# Side-chain substitutions in a minibinder against a nitroreductase family protein

The target is a nitroreductase family protein from Desulfovibrionaceae, possibly just one domain of it.

Target sequence: SVRQYRPENVDPALLQQVLDVSAHAPTGVNARKLWVGVMDDMDRMQVFREDVYARLADKALHNALPQCRRTAFFAAAPRLWKEQGIDGIFRGAPHFVLVGNAKDAPCQEQDPLIYLSYMELYAQSLGLGTTWCGLLYWCLQLMLPELLPELGLPETHSFQYAMLLGEPAIRYARTVEYGPATVHRIQWK

Starting binder, 66 residues: RRRRRREEEDELMDEIIEILGRALLQWLDRVKASGSSSSPSASSRELALGMLNIIDEPANELVRRR

Predicted starting complex, target first:
Amino acid sequence: SVRQYRPENVDPALLQQVLDVSAHAPTGVNARKLWVGVMDDMDRMQVFREDVYARLADKALHNALPQCRRTAFFAAAPRLWKEQGIDGIFRGAPHFVLVGNAKDAPCQEQDPLIYLSYMELYAQSLGLGTTWCGLLYWCLQLMLPELLPELGLPETHSFQYAMLLGEPAIRYARTVEYGPATVHRIQWK
Amino acid sequence: RRRRRREEEDELMDEIIEILGRALLQWLDRVKASGSSSSPSASSRELALGMLNIIDEPANELVRRR
Repeated sequence: SVRQYRPENVDPALLQQVLDVSAHAPTGVNARKLWVGVMDDMDRMQVFREDVYARLADKALHNALPQCRRTAFFAAAPRLWKEQGIDGIFRGAPHFVLVGNAKDAPCQEQDPLIYLSYMELYAQSLGLGTTWCGLLYWCLQLMLPELLPELGLPETHSFQYAMLLGEPAIRYARTVEYGPATVHRIQWK
Repeated sequence: RRRRRREEEDELMDEIIEILGRALLQWLDRVKASGSSSSPSASSRELALGMLNIIDEPANELVRRR
């Protein structure tokens, strides 16, 4: 996963190709019941980032954050941003993608992750960076769930995961390949 | 009793996230208390960024283990 992004819009045509992954995927992903939300504009992303950190700061000030093992981080995140200029949740990314699925979908949890996996591979083949962003997921699912309807998630859908997208700030040609394969080569008869 | 390796790894990851989140708050408090600058030393800042990166990795894996 990319850990820092260039704060610039991706070429809109390139972004559209990535978002159309269901049209380019060879098999298997049933996108009909998915909801896909995209932050596609850096200027609006800047406003959203400020709003998220302001809301987290307000909840932290009033002891209104849900109490769980992630609470300390989400209390720290707005201070990291305001006091130190560290964007802990969004990593400077210009874009993110949120995926939800219909609550009555047979593969409610699986299909969103399959969709994002195809999108990630396709985006990386085009030279873009991606981040499976669990911090944004937990931010919206637990800390600021009131933002999900404001972002367009329908009541018929559950929010499933989030991905950051953009040009990486540091370019790596490939990841280092480590460890033994856990592949067992079946010797049938 | 649940002694599954997956449950133990999830519990450890949750504990790490909590510890490092509290450590980030303490770091912010110490930087603020030093008073003369809002800019911490480069080595202190690198440590804070390292803690942040460690927090993000377990969070991503936790979603897949629901």

The target site includes a largely helical stretch from R69 to Q84, loop residues I86, G88 and R91, the segment from T131 to W138, and strand residues Q160 and Y161. The binder meets it with two helices.

All structures and outcomes here are computed predictions, with no laboratory measurement behind them.

## Step 1

Substituting E to Y at position 15 and N to A at position 60 in the starting binder yields a looser predicted binder. Position 15 only grazes target R69 in either form, and position 60 has no stable partner. Binder D56 loses its contact with target L135, but the substituted positions offer no clear explanation.

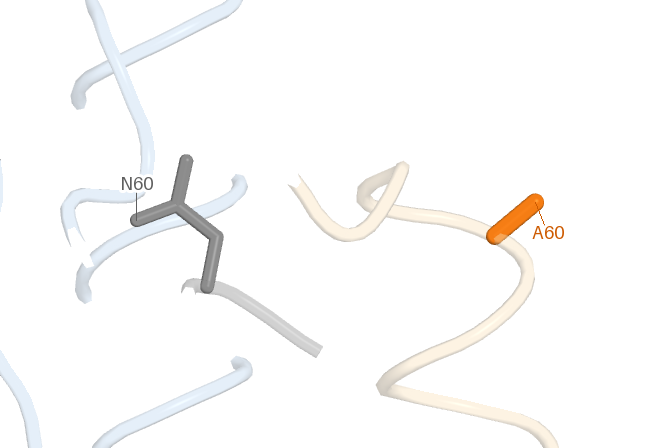
N to A at position 60, with the old binder overlaid on the new pose, the old side chain gray and the new orange; target residues, blue in close-ups, are too distant to appear. Here and below, any dashes link polar atoms that lie close in one sampled model; the text goes by what most predictions agree on, which may be fewer bonds.

## Step 2

Introduced into the running best, I to F at position 17 and I to T at position 55 produce a loss in predicted binding. Binder F17 keeps target R70 and adds L135. However, binder I55 rests against target F73 and L135, whereas T55 only skims R91 and L135. A small, polar threonine probably covers this hydrophobic patch poorly, although either substitution could contribute.

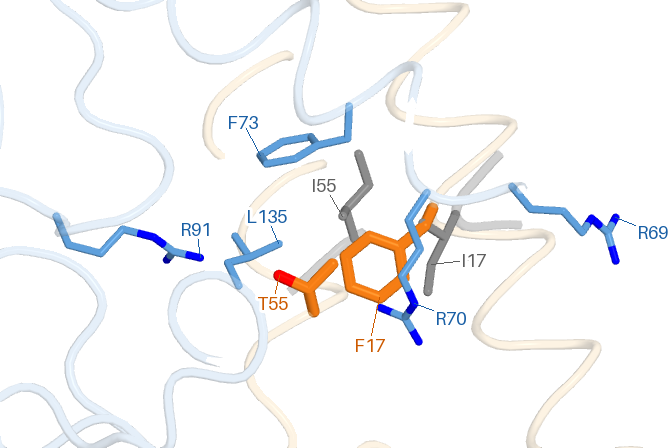
I to F at position 17 and I to T at position 55, with target R70, F73, R91 and L135.

## Step 3

The computed effect on binding of E to Y at position 18, D to I at position 56 and R to N at position 66 is a large reduction. The variant cannot be placed reliably. In the running best, binder E18 and D56 form salt bridges with target R69 and R91 respectively, while binder R66 hardly participates. Removing both acids from an arginine-rich site is a plausible cause.

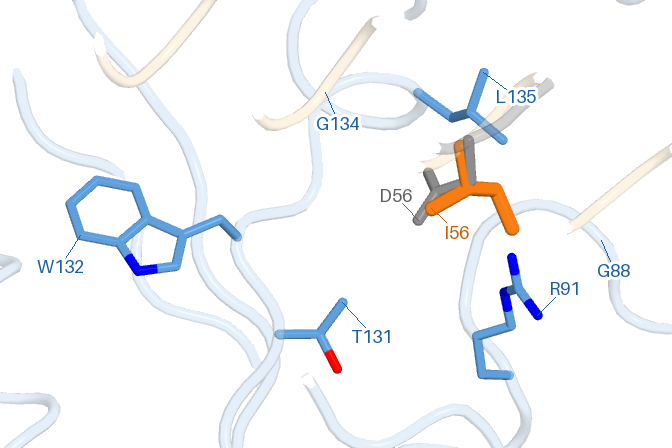
D to I at position 56, overlaid on the earlier pose, with target R91, W132 and L135.

## Step 4

The form with L to V at position 25 and L to P at position 28 is predicted to perform far worse than the running best. Its position on the target is uncertain. Binder L25 had covered target A72, A75 and A76, and binder L28 had covered target A76, R79 and L80. Valine has less reach and proline disrupts helices, so both may unsettle this face of the binder's first helix.

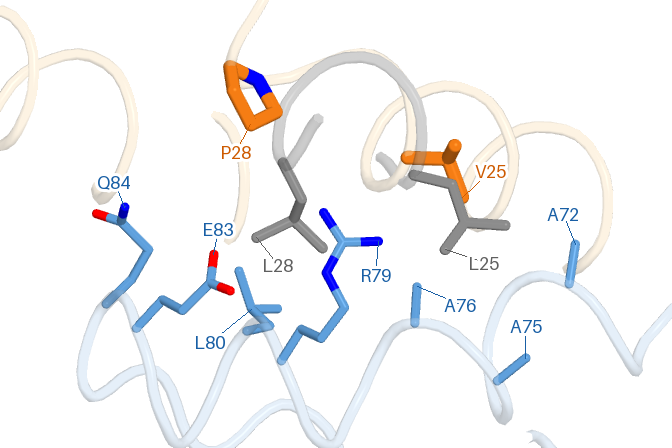
L to V at position 25 and L to P at position 28, with target A72, A75, A76, R79 and L80.

## Step 5

With L to I at position 52 and D to N at position 56, modelled engagement of the target intensifies. This variant becomes the running best.

Binder I52 keeps target F73 and G88 and trades R91 for the hydrophobic L80. Position 56 gives up its salt bridge to target R91 and hydrogen-bonds to the target backbone at W132, G134 and L135. Unlike aspartate, asparagine can both donate and accept hydrogen bonds, which may suit this backbone. Binder I17, A59 and L62 also gain contact with target W138. Neither substitution can be credited alone.

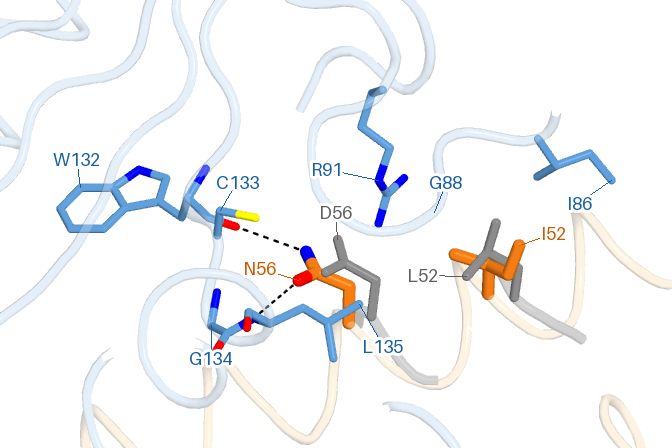
L to I at position 52 and D to N at position 56, with target G88, R91, W132, G134 and L135.

## Step 6

Introduced into this binder, L to Y at position 62 with R to Q at position 66 is a neutral change for predicted binding, and is not kept. Position 62 leaves target W138, position 66 loses its hydrogen bonds to target Q160, and some neighbouring packing disappears. The contacts do not explain why this costs so little.

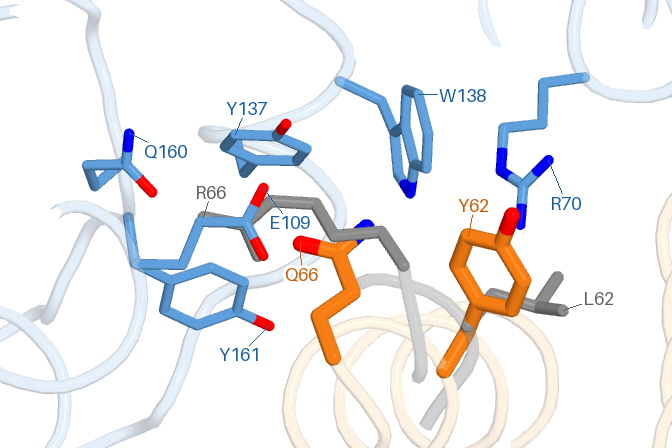
L to Y at position 62 and R to Q at position 66, with target E109, W138 and Q160.

## Step 7

Applying I to M at positions 17 and 52 and A to R at position 59 yields a far looser predicted binder. Both methionines find hydrophobic partners, including target F73. Binder A59, however, sits against target G134 and W138, and R59 loses that fit. Binder N56 and N60 also lose their hydrogen bonds to the backbone of target W132. The bulky arginine may keep the binder's second helix from lying close.

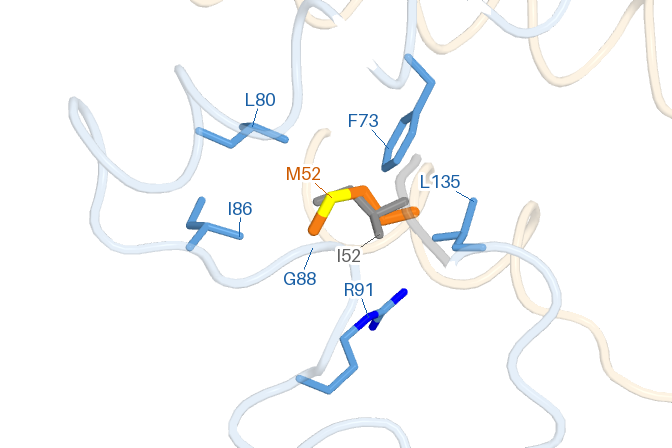
I to M at position 52, with target F73, L80, I86, G88 and R91.

## Step 8

Introduced into the running best, R to Y at position 45 and V to A at position 63 produce no net change in computed binding, and neither is kept. Binder Y45 still lies against target I86 but lacks the hydrogen bond to the backbone of target Q84. Binder A63 still reaches target Y137, W138 and Y161. The retained packing may explain the tolerance.

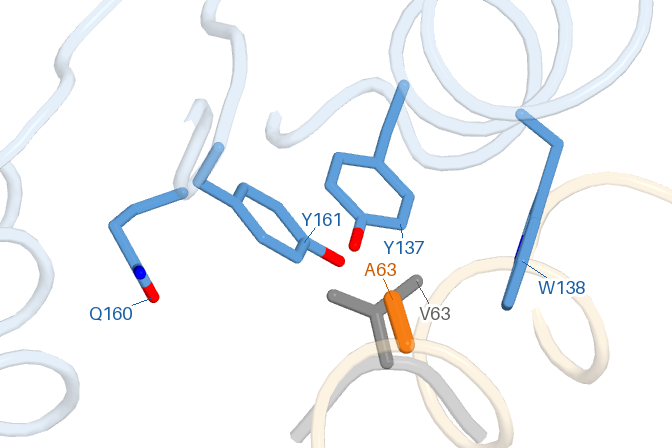
V to A at position 63, with target Y137, W138 and Y161.

## Step 9

The predicted effect on binding of L to R at position 25, K to Y at position 32 and R to L at position 45 is a large reduction. No dependable arrangement emerges. Binder K32 was peripheral, and step 8 tolerated another replacement of binder R45. Suspicion therefore falls on position 25, where arginine would put a charge over target A72 and A76, near the positive R79.

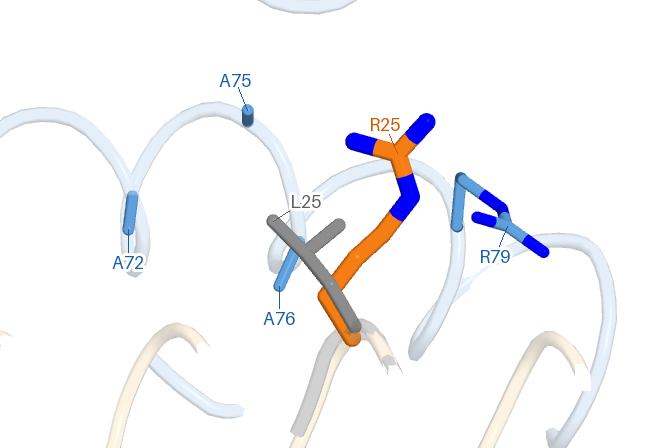
L to R at position 25, overlaid on the earlier pose, with target A72, A75, A76 and R79.

## Step 10

The form with L to W at position 24, I to W at position 52 and R to H at position 66 is modelled as performing far worse than the running best. Its placement is unreliable. Binder L24 and I52 converge on target F73 and L80 from different helices, so two tryptophans probably overfill the space. Replacing binder R66 was tolerated in step 6, making it a less likely cause.

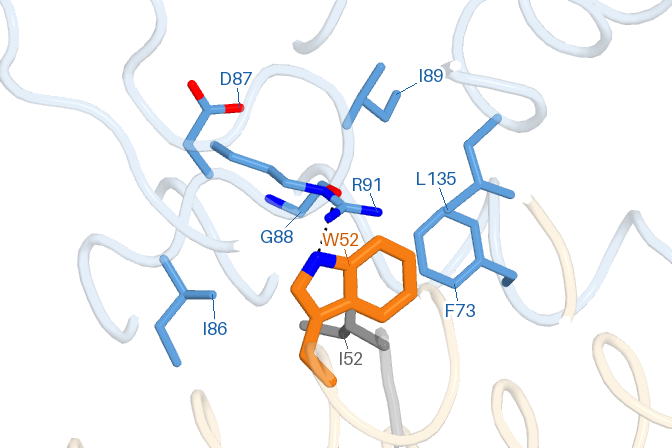
I to W at position 52, with target F73, I86, G88 and R91.

## Step 11

With R to K at position 22, L to V at position 49 and V to I at position 63, predicted engagement of the target intensifies. All three are carried forward. Position 22 still only brushes target A72, and position 49 keeps target I86. Binder I63 adds target G134 to the aromatic Y137, W138 and Y161. Its extra carbon may fill this surface better, though its contribution is not isolated.

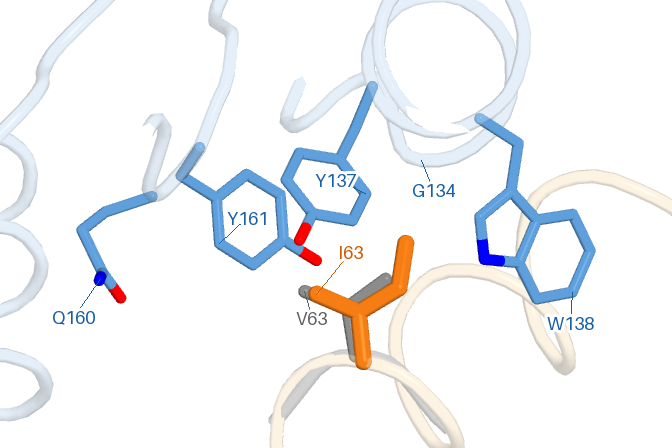
V to I at position 63, with target G134, Y137, W138 and Y161.

## Step 12

Together, E to D at position 18, L to I at position 28 and I to E at position 52 are a large setback for predicted binding. The complex is too uncertain to read. Glutamate would bury a charge where binder I52 meets target F73, L80 and G88, a likely penalty. The shorter D18 may also strain the salt bridge to target R69, and binder I28 may fit its helix less well.

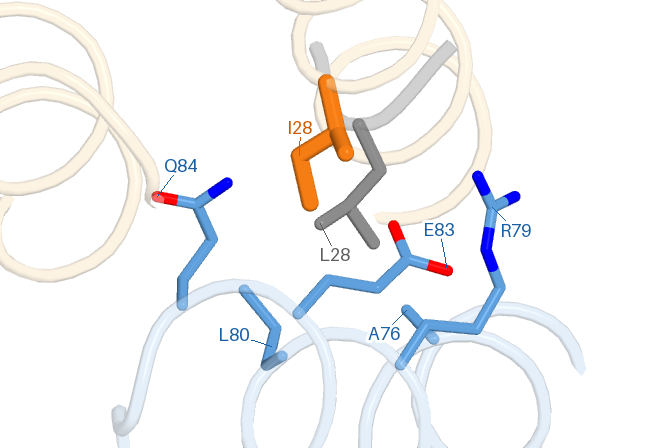
L to I at position 28, overlaid on the earlier pose, with target A76, R79 and L80.

## Step 13

Applying L to I at position 25 and L to M at position 62 yields a looser binder in the prediction. Binder I25 keeps target A72 and A76 but misses A75. Binder M62 leaves target W138, and binder I63 loses target G134 and W138. Both replacements are hydrophobic, which suggests that shape matters too.

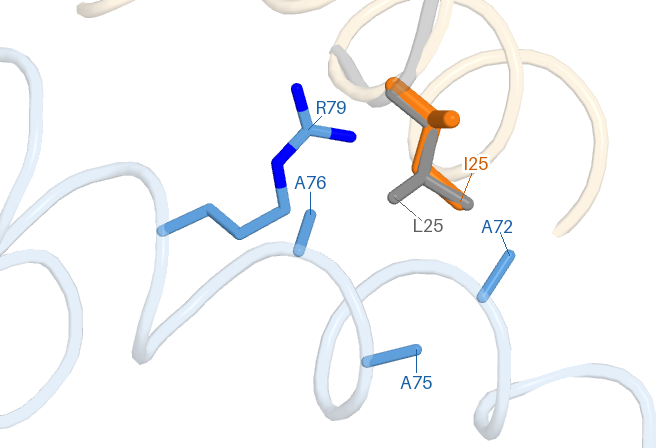
L to I at position 25, with target A72, A75 and A76.

## Step 14

Introduced into the running best, E to R at position 15 and G to N at position 50 produce no net change in modelled binding, and are not kept. Binder R15 brings a positive charge near target R69, apparently at little cost in this peripheral spot. Position 50 has no lasting target contact in either form.

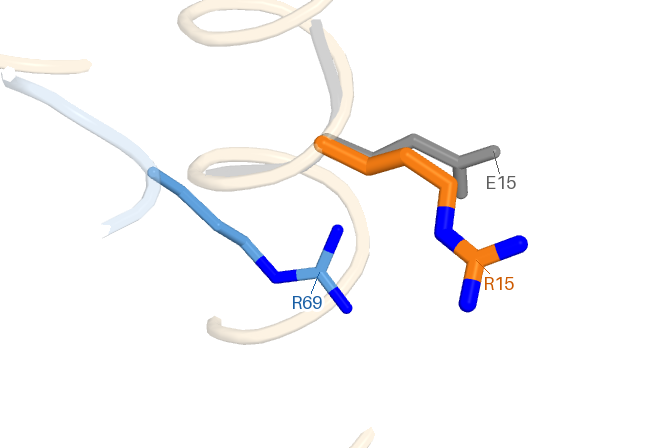
E to R at position 15, with target R69.

## Step 15

The computed effect on binding of E to R at position 15, A to G at position 23 and P to A at position 40 is a reduction. Binder R15 now lies against the like-charged target R69, although this substitution was tolerated in step 14. Binder A40 largely loses proline's contact with target Q84, and binder A59 and L62 lose target W138. Position 23 lies off the interface, but glycine there may loosen the helix.

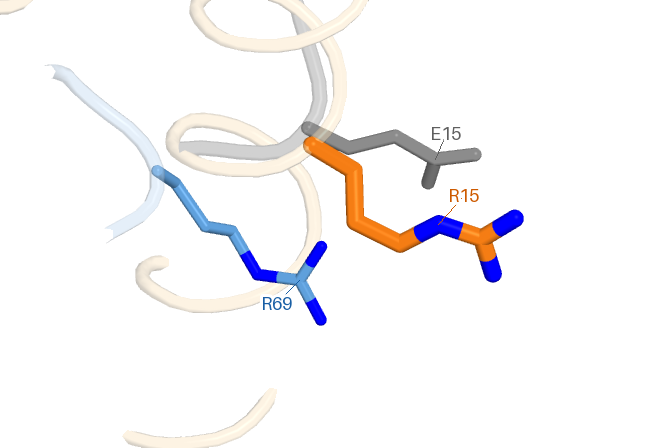
E to R at position 15, shown beside target R69.

## The resulting design

The overall best is the step 11 design, which also carries the step 5 substitutions. It is predicted to bind far better than the start, with a confidently modelled interface.

Final sequence: RRRRRREEEDELMDEIIEILGKALLQWLDRVKASGSSSSPSASSRELAVGMINIINEPANELIRRR

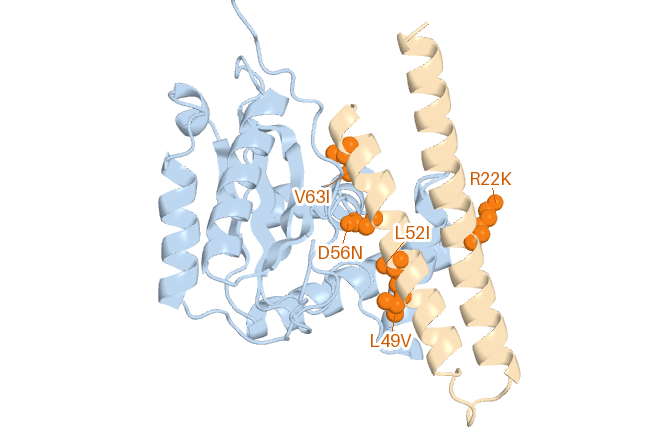
The final complex, with the target pale blue, the binder pale orange and side chains that differ from the start as orange spheres.

## What the target wants from a binder

Because substitutions came in groups, these preferences are inferences. The predictions favor medium-sized aliphatic side chains at the centre: binder L24, I52 and I55 around target F73, and binder L25 and L28 along the target helix from A72 to L80. Binder acids at positions 11, 14, 18 and 29 complement target R69, R70 and R79.

On the binder's second helix, they favor asparagines at 56 and 60 for the target backbone around W132 and G134. Small A59 and hydrophobic L62 and I63 on the binder fit around target W138.

They disfavor charge at binder positions 25 and 52, very bulky residues at 24, 52 and 59, a small polar residue at 55, and new prolines or glycines in the first helix.